The nanobody in this run covers a patch on a GRAM domain-containing protein from Pseudoalteromonas, where the C-terminal helix lies beside a β-strand. All structures and binding effects described here come from computation, and none has been measured.

Target: MTAPLTSHATIQIGAMRSDGQLSLNEQGLSFKPASKSLSLGVLKIALSEVSQVELCLAKGAGFMPISEQAMRVTLNTGKQYEFVLAEQESWVIAINNLLN

Starting nanobody: QVQLVESGGGLVQAGGSLRLSCAASGNIPDVRLVGWYRQTPGSQRELVATIVINKRRNAGNTNYVDSVKGRFTISGDNAKNTVYLQMSSLKPEDTAVYYCNLVQYDPSLGEFVRYWGQGTQVTVSS

Predicted starting complex, target first:
Amino acid sequence: MTAPLTSHATIQIGAMRSDGQLSLNEQGLSFKPASKSLSLGVLKIALSEVSQVELCLAKGAGFMPISEQAMRVTLNTGKQYEFVLAEQESWVIAINNLLN
Amino acid sequence: QVQLVESGGGLVQAGGSLRLSCAASGNIPDVRLVGWYRQTPGSQRELVATIVINKRRNAGNTNYVDSVKGRFTISGDNAKNTVYLQMSSLKPEDTAVYYCNLVQYDPSLGEFVRYWGQGTQVTVSS
């Protein structure tokens, strides 16, 4: 991948959901929350910390979109982040292309 | 260009099993996303299962929709560029046309491209 990716995304960590902007470059993933009132600061995940990146299905809060595909990032520690975004398939492929 | 050929569909009684195959030919990269989708008349295609193939890591990360977890298994054979969907404990509601889908990055185009097969019918009788 020759150019960084950026997209609006919703991060899901357990019961917590936050809208923001997800970015990918050769250093890793960065999520910047849209609302400064949330306790979630800028999240940065180095590629070296990533164990797996895969497609998954995530259920929307109180609504059930029929094709709710998401991207799950699993760290070497076992911690998981789920991102609901447009073009999650492209992101999964792009991150996997950067993993060795 | 990539071509996908599905096979293995047919008629089976409820509780039975089928194995679908999706053979890919053409320019197949090290990293790609392969999935099985299904469609009934009058509905949109529904994701069933996906596998992320990364030949450099020998990884085959899989994901399934809830309605097929524990009954369907997606797997790959990188030597044959073929992905399988093993379906067991089939139910009448699994009746559909099953489509193979492949997504890959094309560096010559600088963009992601998607390929579909022509589909294979699965019919589960009660």

Residues are numbered sequentially along each chain, without an antibody scheme. Edits are always to the binder, and each design is compared with the running best, initially the starting nanobody.

The first design, R114I, replaces a CDR3 arginine that forms a salt bridge with target E89. It is predicted to impair binding and is dropped. The isoleucine finds no lasting contact, so the lost charge pair is the likely cost.

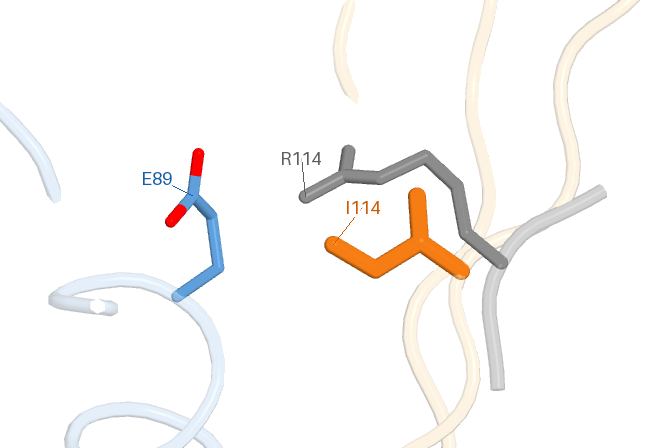
R114I beside target E89, with the old side chain gray, the new one orange and target residues blue. Throughout, dashed lines are the polar contacts of just the one model drawn; the description keeps to bonds found in a majority of the models.

In R56K/V103R, the CDR2 arginine starts out hydrogen-bonded to the backbone of target N97, and the CDR3 valine rests against target I93. The pair is predicted to improve binding and becomes the running best. K56 lies against target N100, and R103 forms salt bridges with target E87 and E89. Binder N54 gains a hydrogen bond to N100, while R114 loses its bridge. Arginine plausibly suits this acidic spot, but the two edits cannot be credited separately.

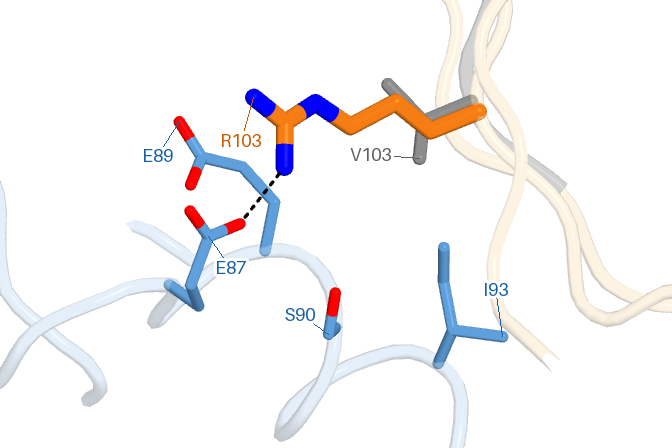
V103R with target E87, E89, S90 and I93.

V31S changes a CDR1 valine nestled against target I93, N96 and N97. Predicted binding is greatly impaired, and the valine stays. No reliable complex emerges, perhaps because a small polar serine cannot cover this stretch of helix as valine does.

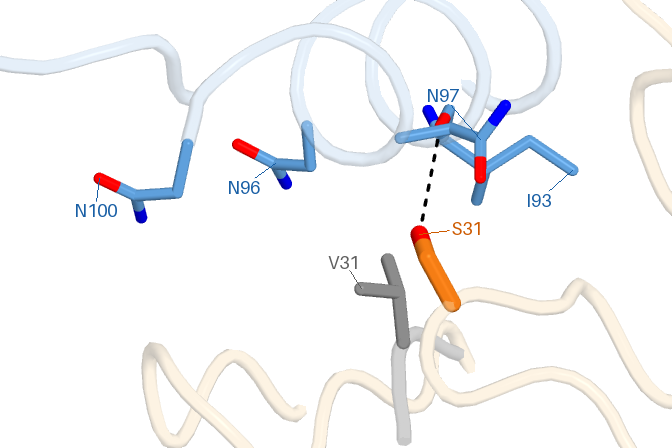
V31S with target I93, N96, N97 and N100.

Next comes R57I in CDR2, where the arginine hydrogen-bonds to the backbone of target S51 and leans on L99. This is predicted to impair binding and is set aside. Isoleucine holds neither contact, probably lacking both the reach and the hydrogen-bond donors.

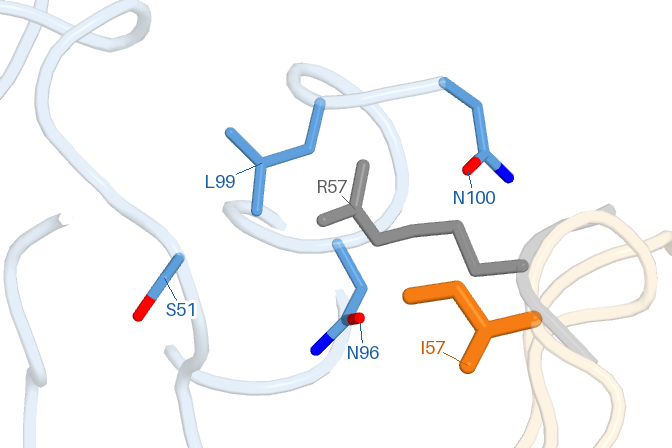
R57I with target S51, N96, L99 and N100.

Nearby, N54L replaces an asparagine that hydrogen-bonds to target N96 and N100. A large impairment of binding is predicted, so N54 remains. The variant cannot be placed with confidence. Leucine is similar in size, which points to the missing amide as the problem.

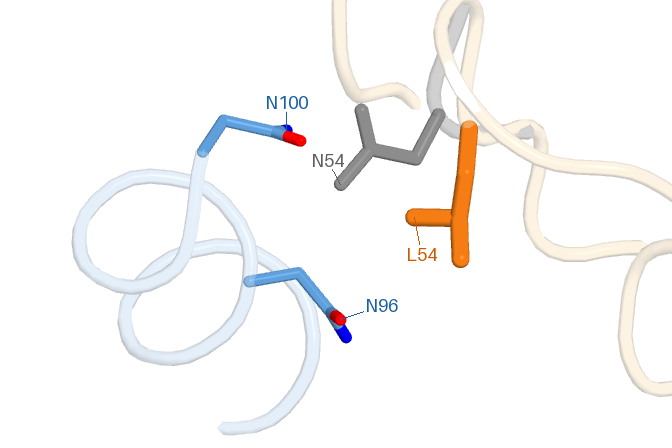
N54L with target N96 and N100.

R103S/F112Y alters the arginine paired with target E87 and E89 and a CDR3 phenylalanine lying on target S90 and I93. Predicted binding is essentially unchanged, and the running best stands. S103 still touches E89, and Y112 keeps the ring's contacts while adding target A94. Binder R114 regains its bridge to E89, which may offset the loss of R103. Elsewhere, binder T50 gains a bond to the target L55 backbone, while V31 and N54 lose hold of target N96.

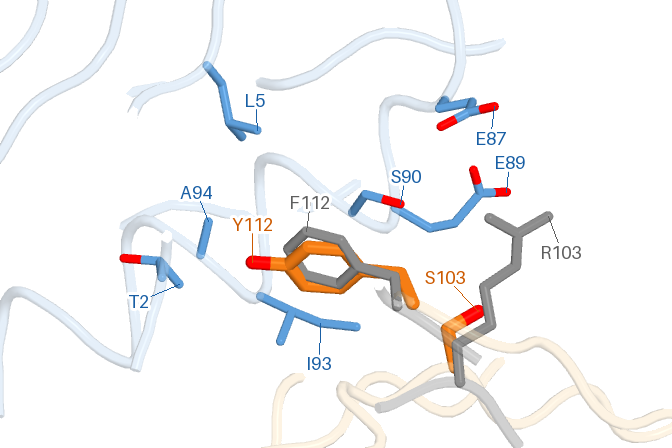
F112Y and R103S with target residues including E87, E89, S90, I93 and A94.

V52L lengthens a CDR2 side chain that sits against target V92. The edit is predicted to improve binding and is carried forward. Leucine has the same partner, so its extra carbon probably fills the hydrophobic space more snugly.

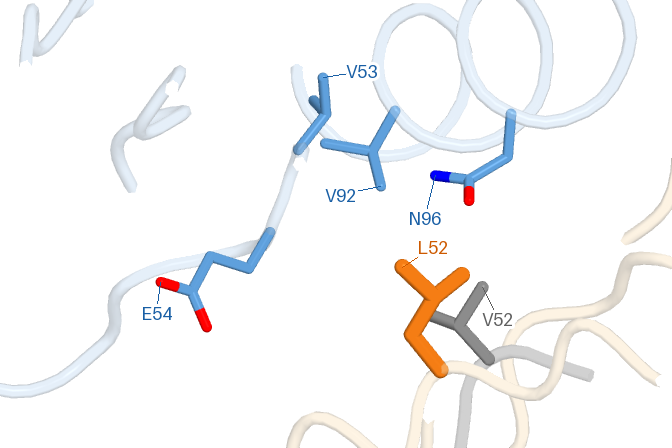
V52L with target V53, E54, V92 and N96.

R32H/Q104W combines a CDR1 arginine that has no persistent target contact with a CDR3 glutamine that only grazes target I93. Binding is predicted to improve, and both edits join the running best. H32 and W104 engage the target no more than their predecessors. In the framework, L47 now meets target Q69, and N63 joins CDR2's T50 against target L55, while N61 and N63 lose hydrogen bonds to the L55 backbone. The effect may be indirect, since the edited residues' own contacts do not explain it.

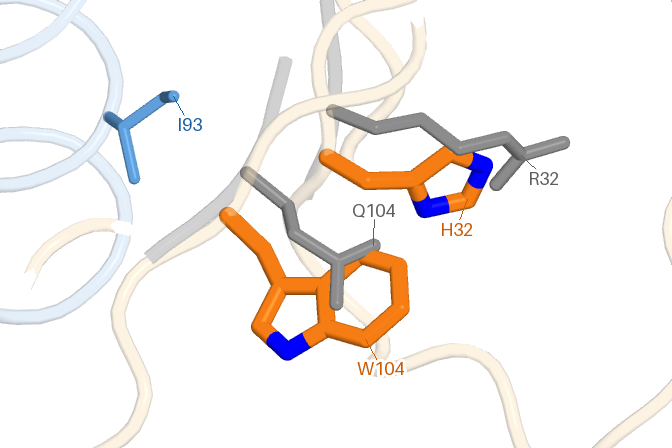
Q104W and R32H with target I93.

L52F/Y105K changes the leucine on target V92 and a CDR3 tyrosine that brushes target M1, T2, I93 and N97. The pair is predicted to impair binding severely and is discarded. The nanobody adopts another pose, with F52 against target A94, N97 and L98, and K105 bonded to the backbone of target T6. The ring may be too bulky for the space at V92, though the lysine could also be responsible.

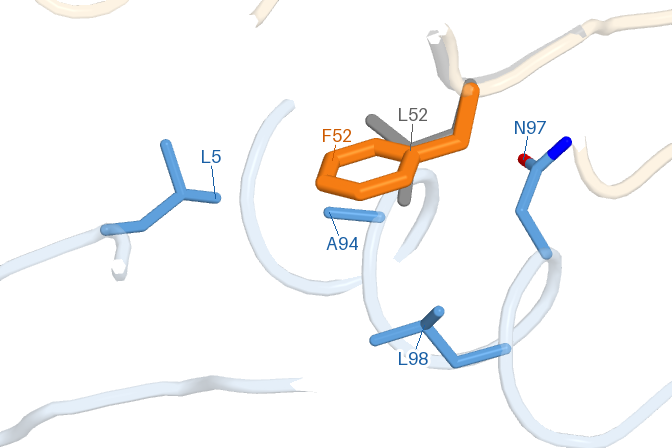
L52F with target L5, A94, N97 and L98, the old binder laid onto the new pose.

In T50E/R57K, the threonine rests on target L55, and the arginine holds target S51 and L99. The prediction is a large impairment of binding, and neither edit is kept. E50 puts a negative charge near target E89, while K57 only skims target N100. Binder L47 and D66 also lose their contacts with target Q69 and S67. Repulsion and the loss of arginine's grip may both contribute.

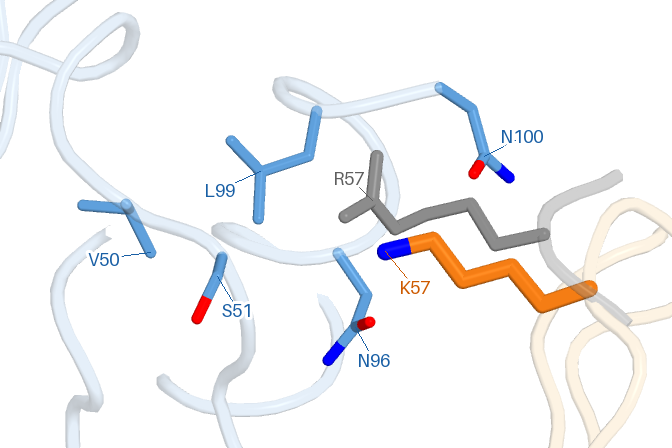
R57K with target V50, S51, N96, L99 and N100.

Y105N/F112L shrinks two CDR3 aromatics, the tyrosine loosely touching the target's N-terminus and helix, and the phenylalanine on target S90 and I93. Together they are predicted to impair binding, leaving the running best as it is. N105 hydrogen-bonds to S90 and touches I93, but L112 keeps only S90. Binder L33, L47 and T50 lose packing contacts, and the added hydrogen bonds apparently fail to make up for the thinner hydrophobic cover.

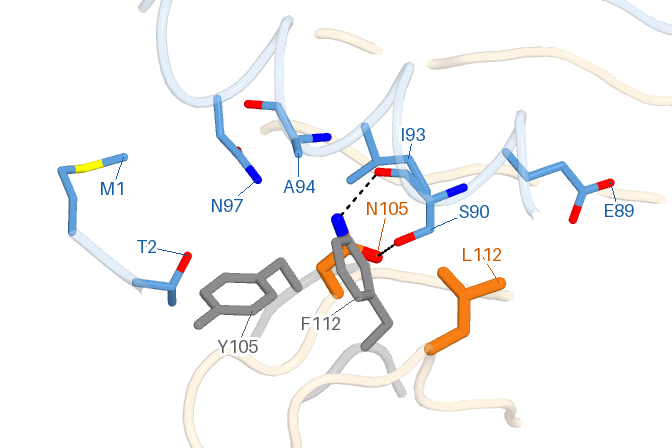
Y105N and F112L with target residues including M1, T2, S90, I93 and N97.

R57M/F112M puts methionine in place of both the arginine at target S51 and L99 and the ring at target S90 and I93. Binding is predicted to be heavily impaired, and the design is abandoned. It yields no dependable binding mode. Methionine offers neither arginine's donors nor a flat aromatic face, and either loss could matter.

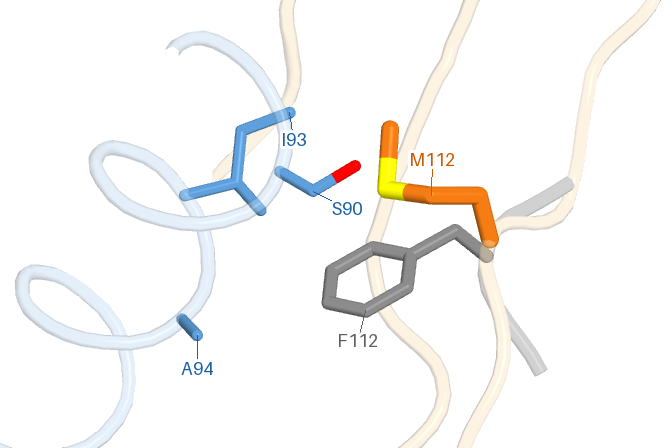
F112M with target S90, I93 and A94.

R103N/P107W changes the arginine bridged to target E89 and a CDR3 proline with no regular target partner. This is predicted to impair binding sharply and is not retained. N103 merely grazes target I93, W107 lies against target M1, A94, N97 and L98, and binder N54 loses its bond to target N96. Since serine was tolerated at 103 alongside F112Y, the lost charge may not be the whole story, and the tryptophan may disturb the loop.

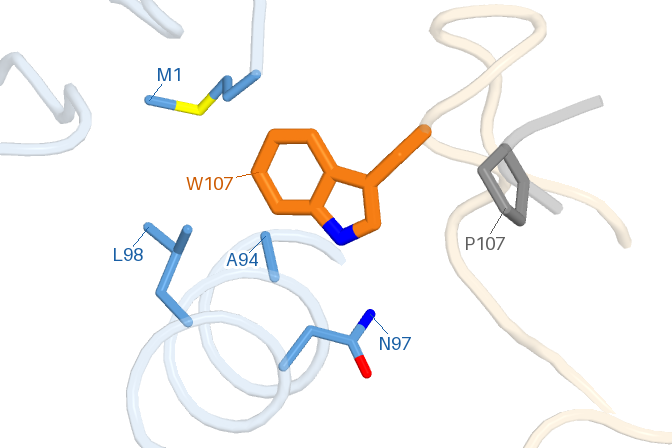
P107W with target M1, A94, N97 and L98.

N54L returns on the current running best, where the asparagine still bonds to target N96 and N100. It is predicted to impair binding, less drastically than before, and is again dropped. L54 touches N96 without a hydrogen bond. Binder D30 picks up N100, but K56 lets go of it and R57 loses its bond to target S51. The amide seems to help seat its CDR2 neighbors.

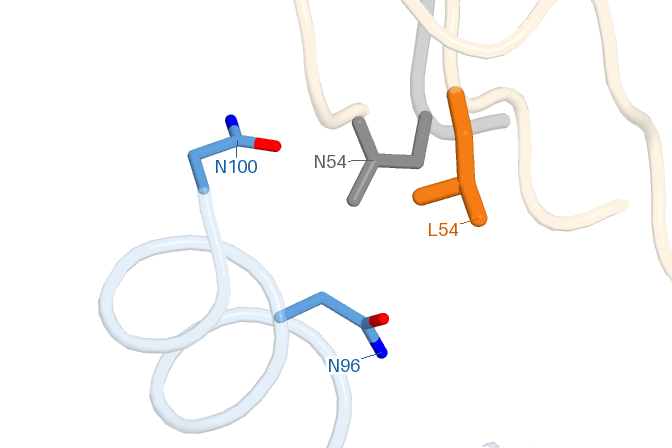
N54L on the updated nanobody, with target N96 and N100.

R57N substitutes a short amide for the arginine spanning target S51 and L99. Predicted binding is badly impaired, so R57 stays. No trustworthy pose is found. Asparagine can donate hydrogen bonds, but presumably cannot reach far enough.

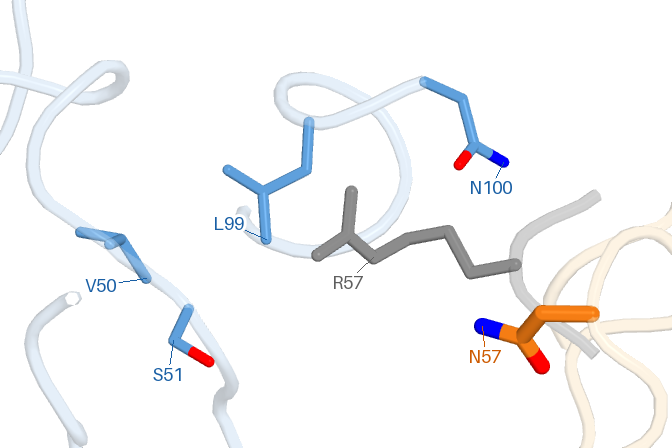
R57N with target V50, S51, L99 and N100, the variant laid onto the earlier design's pose.

L52D/Y105N replaces the leucine against target V92 and the tyrosine lightly touching target M1, T2, I93 and N97. The combination is predicted to impair binding greatly and is set aside, with no convincing complex. Y105N did less harm in its earlier pairing, so suspicion falls on a carboxylate facing a hydrophobic residue.

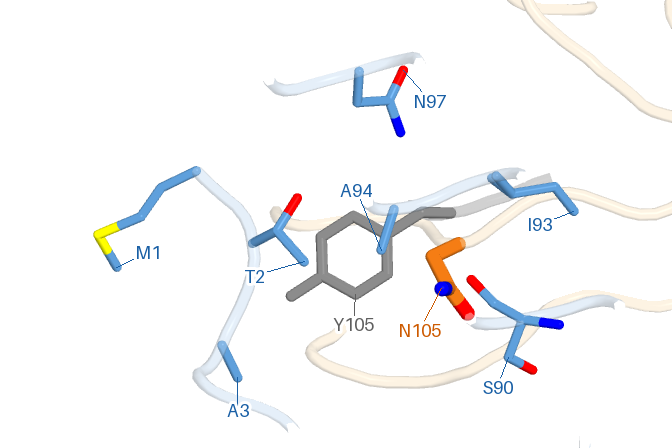
Y105N with target residues including M1, T2, S90, I93 and N97, the variant laid onto the earlier design's pose.

L52D/P107I changes the same leucine on target V92 and the proline that has no steady partner. A severe impairment of binding is predicted, and the running best is unchanged. The placement is again uncertain. The shared aspartate is the likeliest cause, although it is never tested alone.

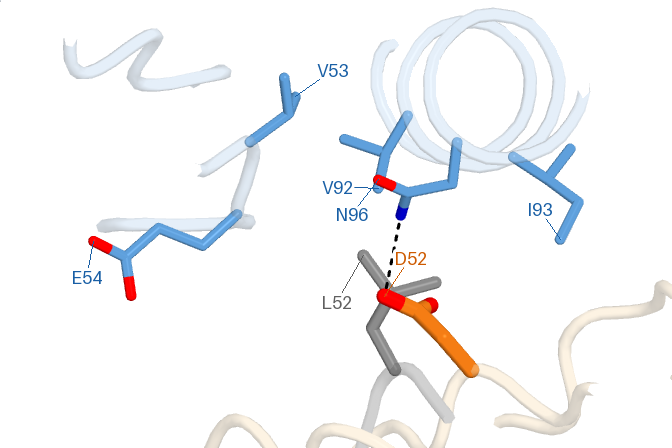
L52D with target V53, E54, V92, I93 and N96.

The best design overall carries R32H/V52L/R56K/V103R/Q104W. It has a confidently modelled interface and is predicted to bind far better than the starting nanobody.

Final nanobody: QVQLVESGGGLVQAGGSLRLSCAASGNIPDVHLVGWYRQTPGSQRELVATILINKKRNAGNTNYVDSVKGRFTISGDNAKNTVYLQMSSLKPEDTAVYYCNLRWYDPSLGEFVRYWGQGTQVTVSS

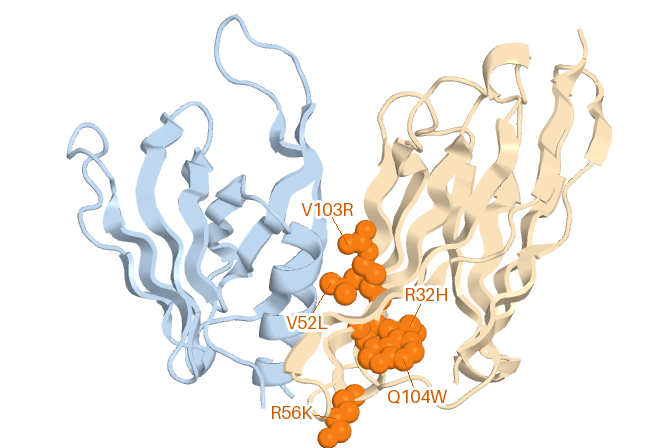
The final complex, with the target pale blue, the binder pale orange and side chains that differ from the start as orange spheres.

For this target, the predictions favor hydrophobic cover along the helix: binder V31 at target I93, leucine at 52 against target V92, and probably an aromatic at 112 over target S90 and I93. Binder L33 and T50 extend the contact to target L55, with framework residues continuing along the strand and on to target S67 and Q69. At the helix's end, the predictions favor specific polar partners, namely N54 for target N96 and N100, and the long R57 for the target S51 backbone and L99. Target E89 appears to want a positive charge, supplied from either 103 or 114.

They argue against serine at 31, leucine at 54 and replacing R57. With less certainty, because these edits come in pairs, they also argue against an acid at 50 or 52, an aromatic at 52 and tryptophan at 107.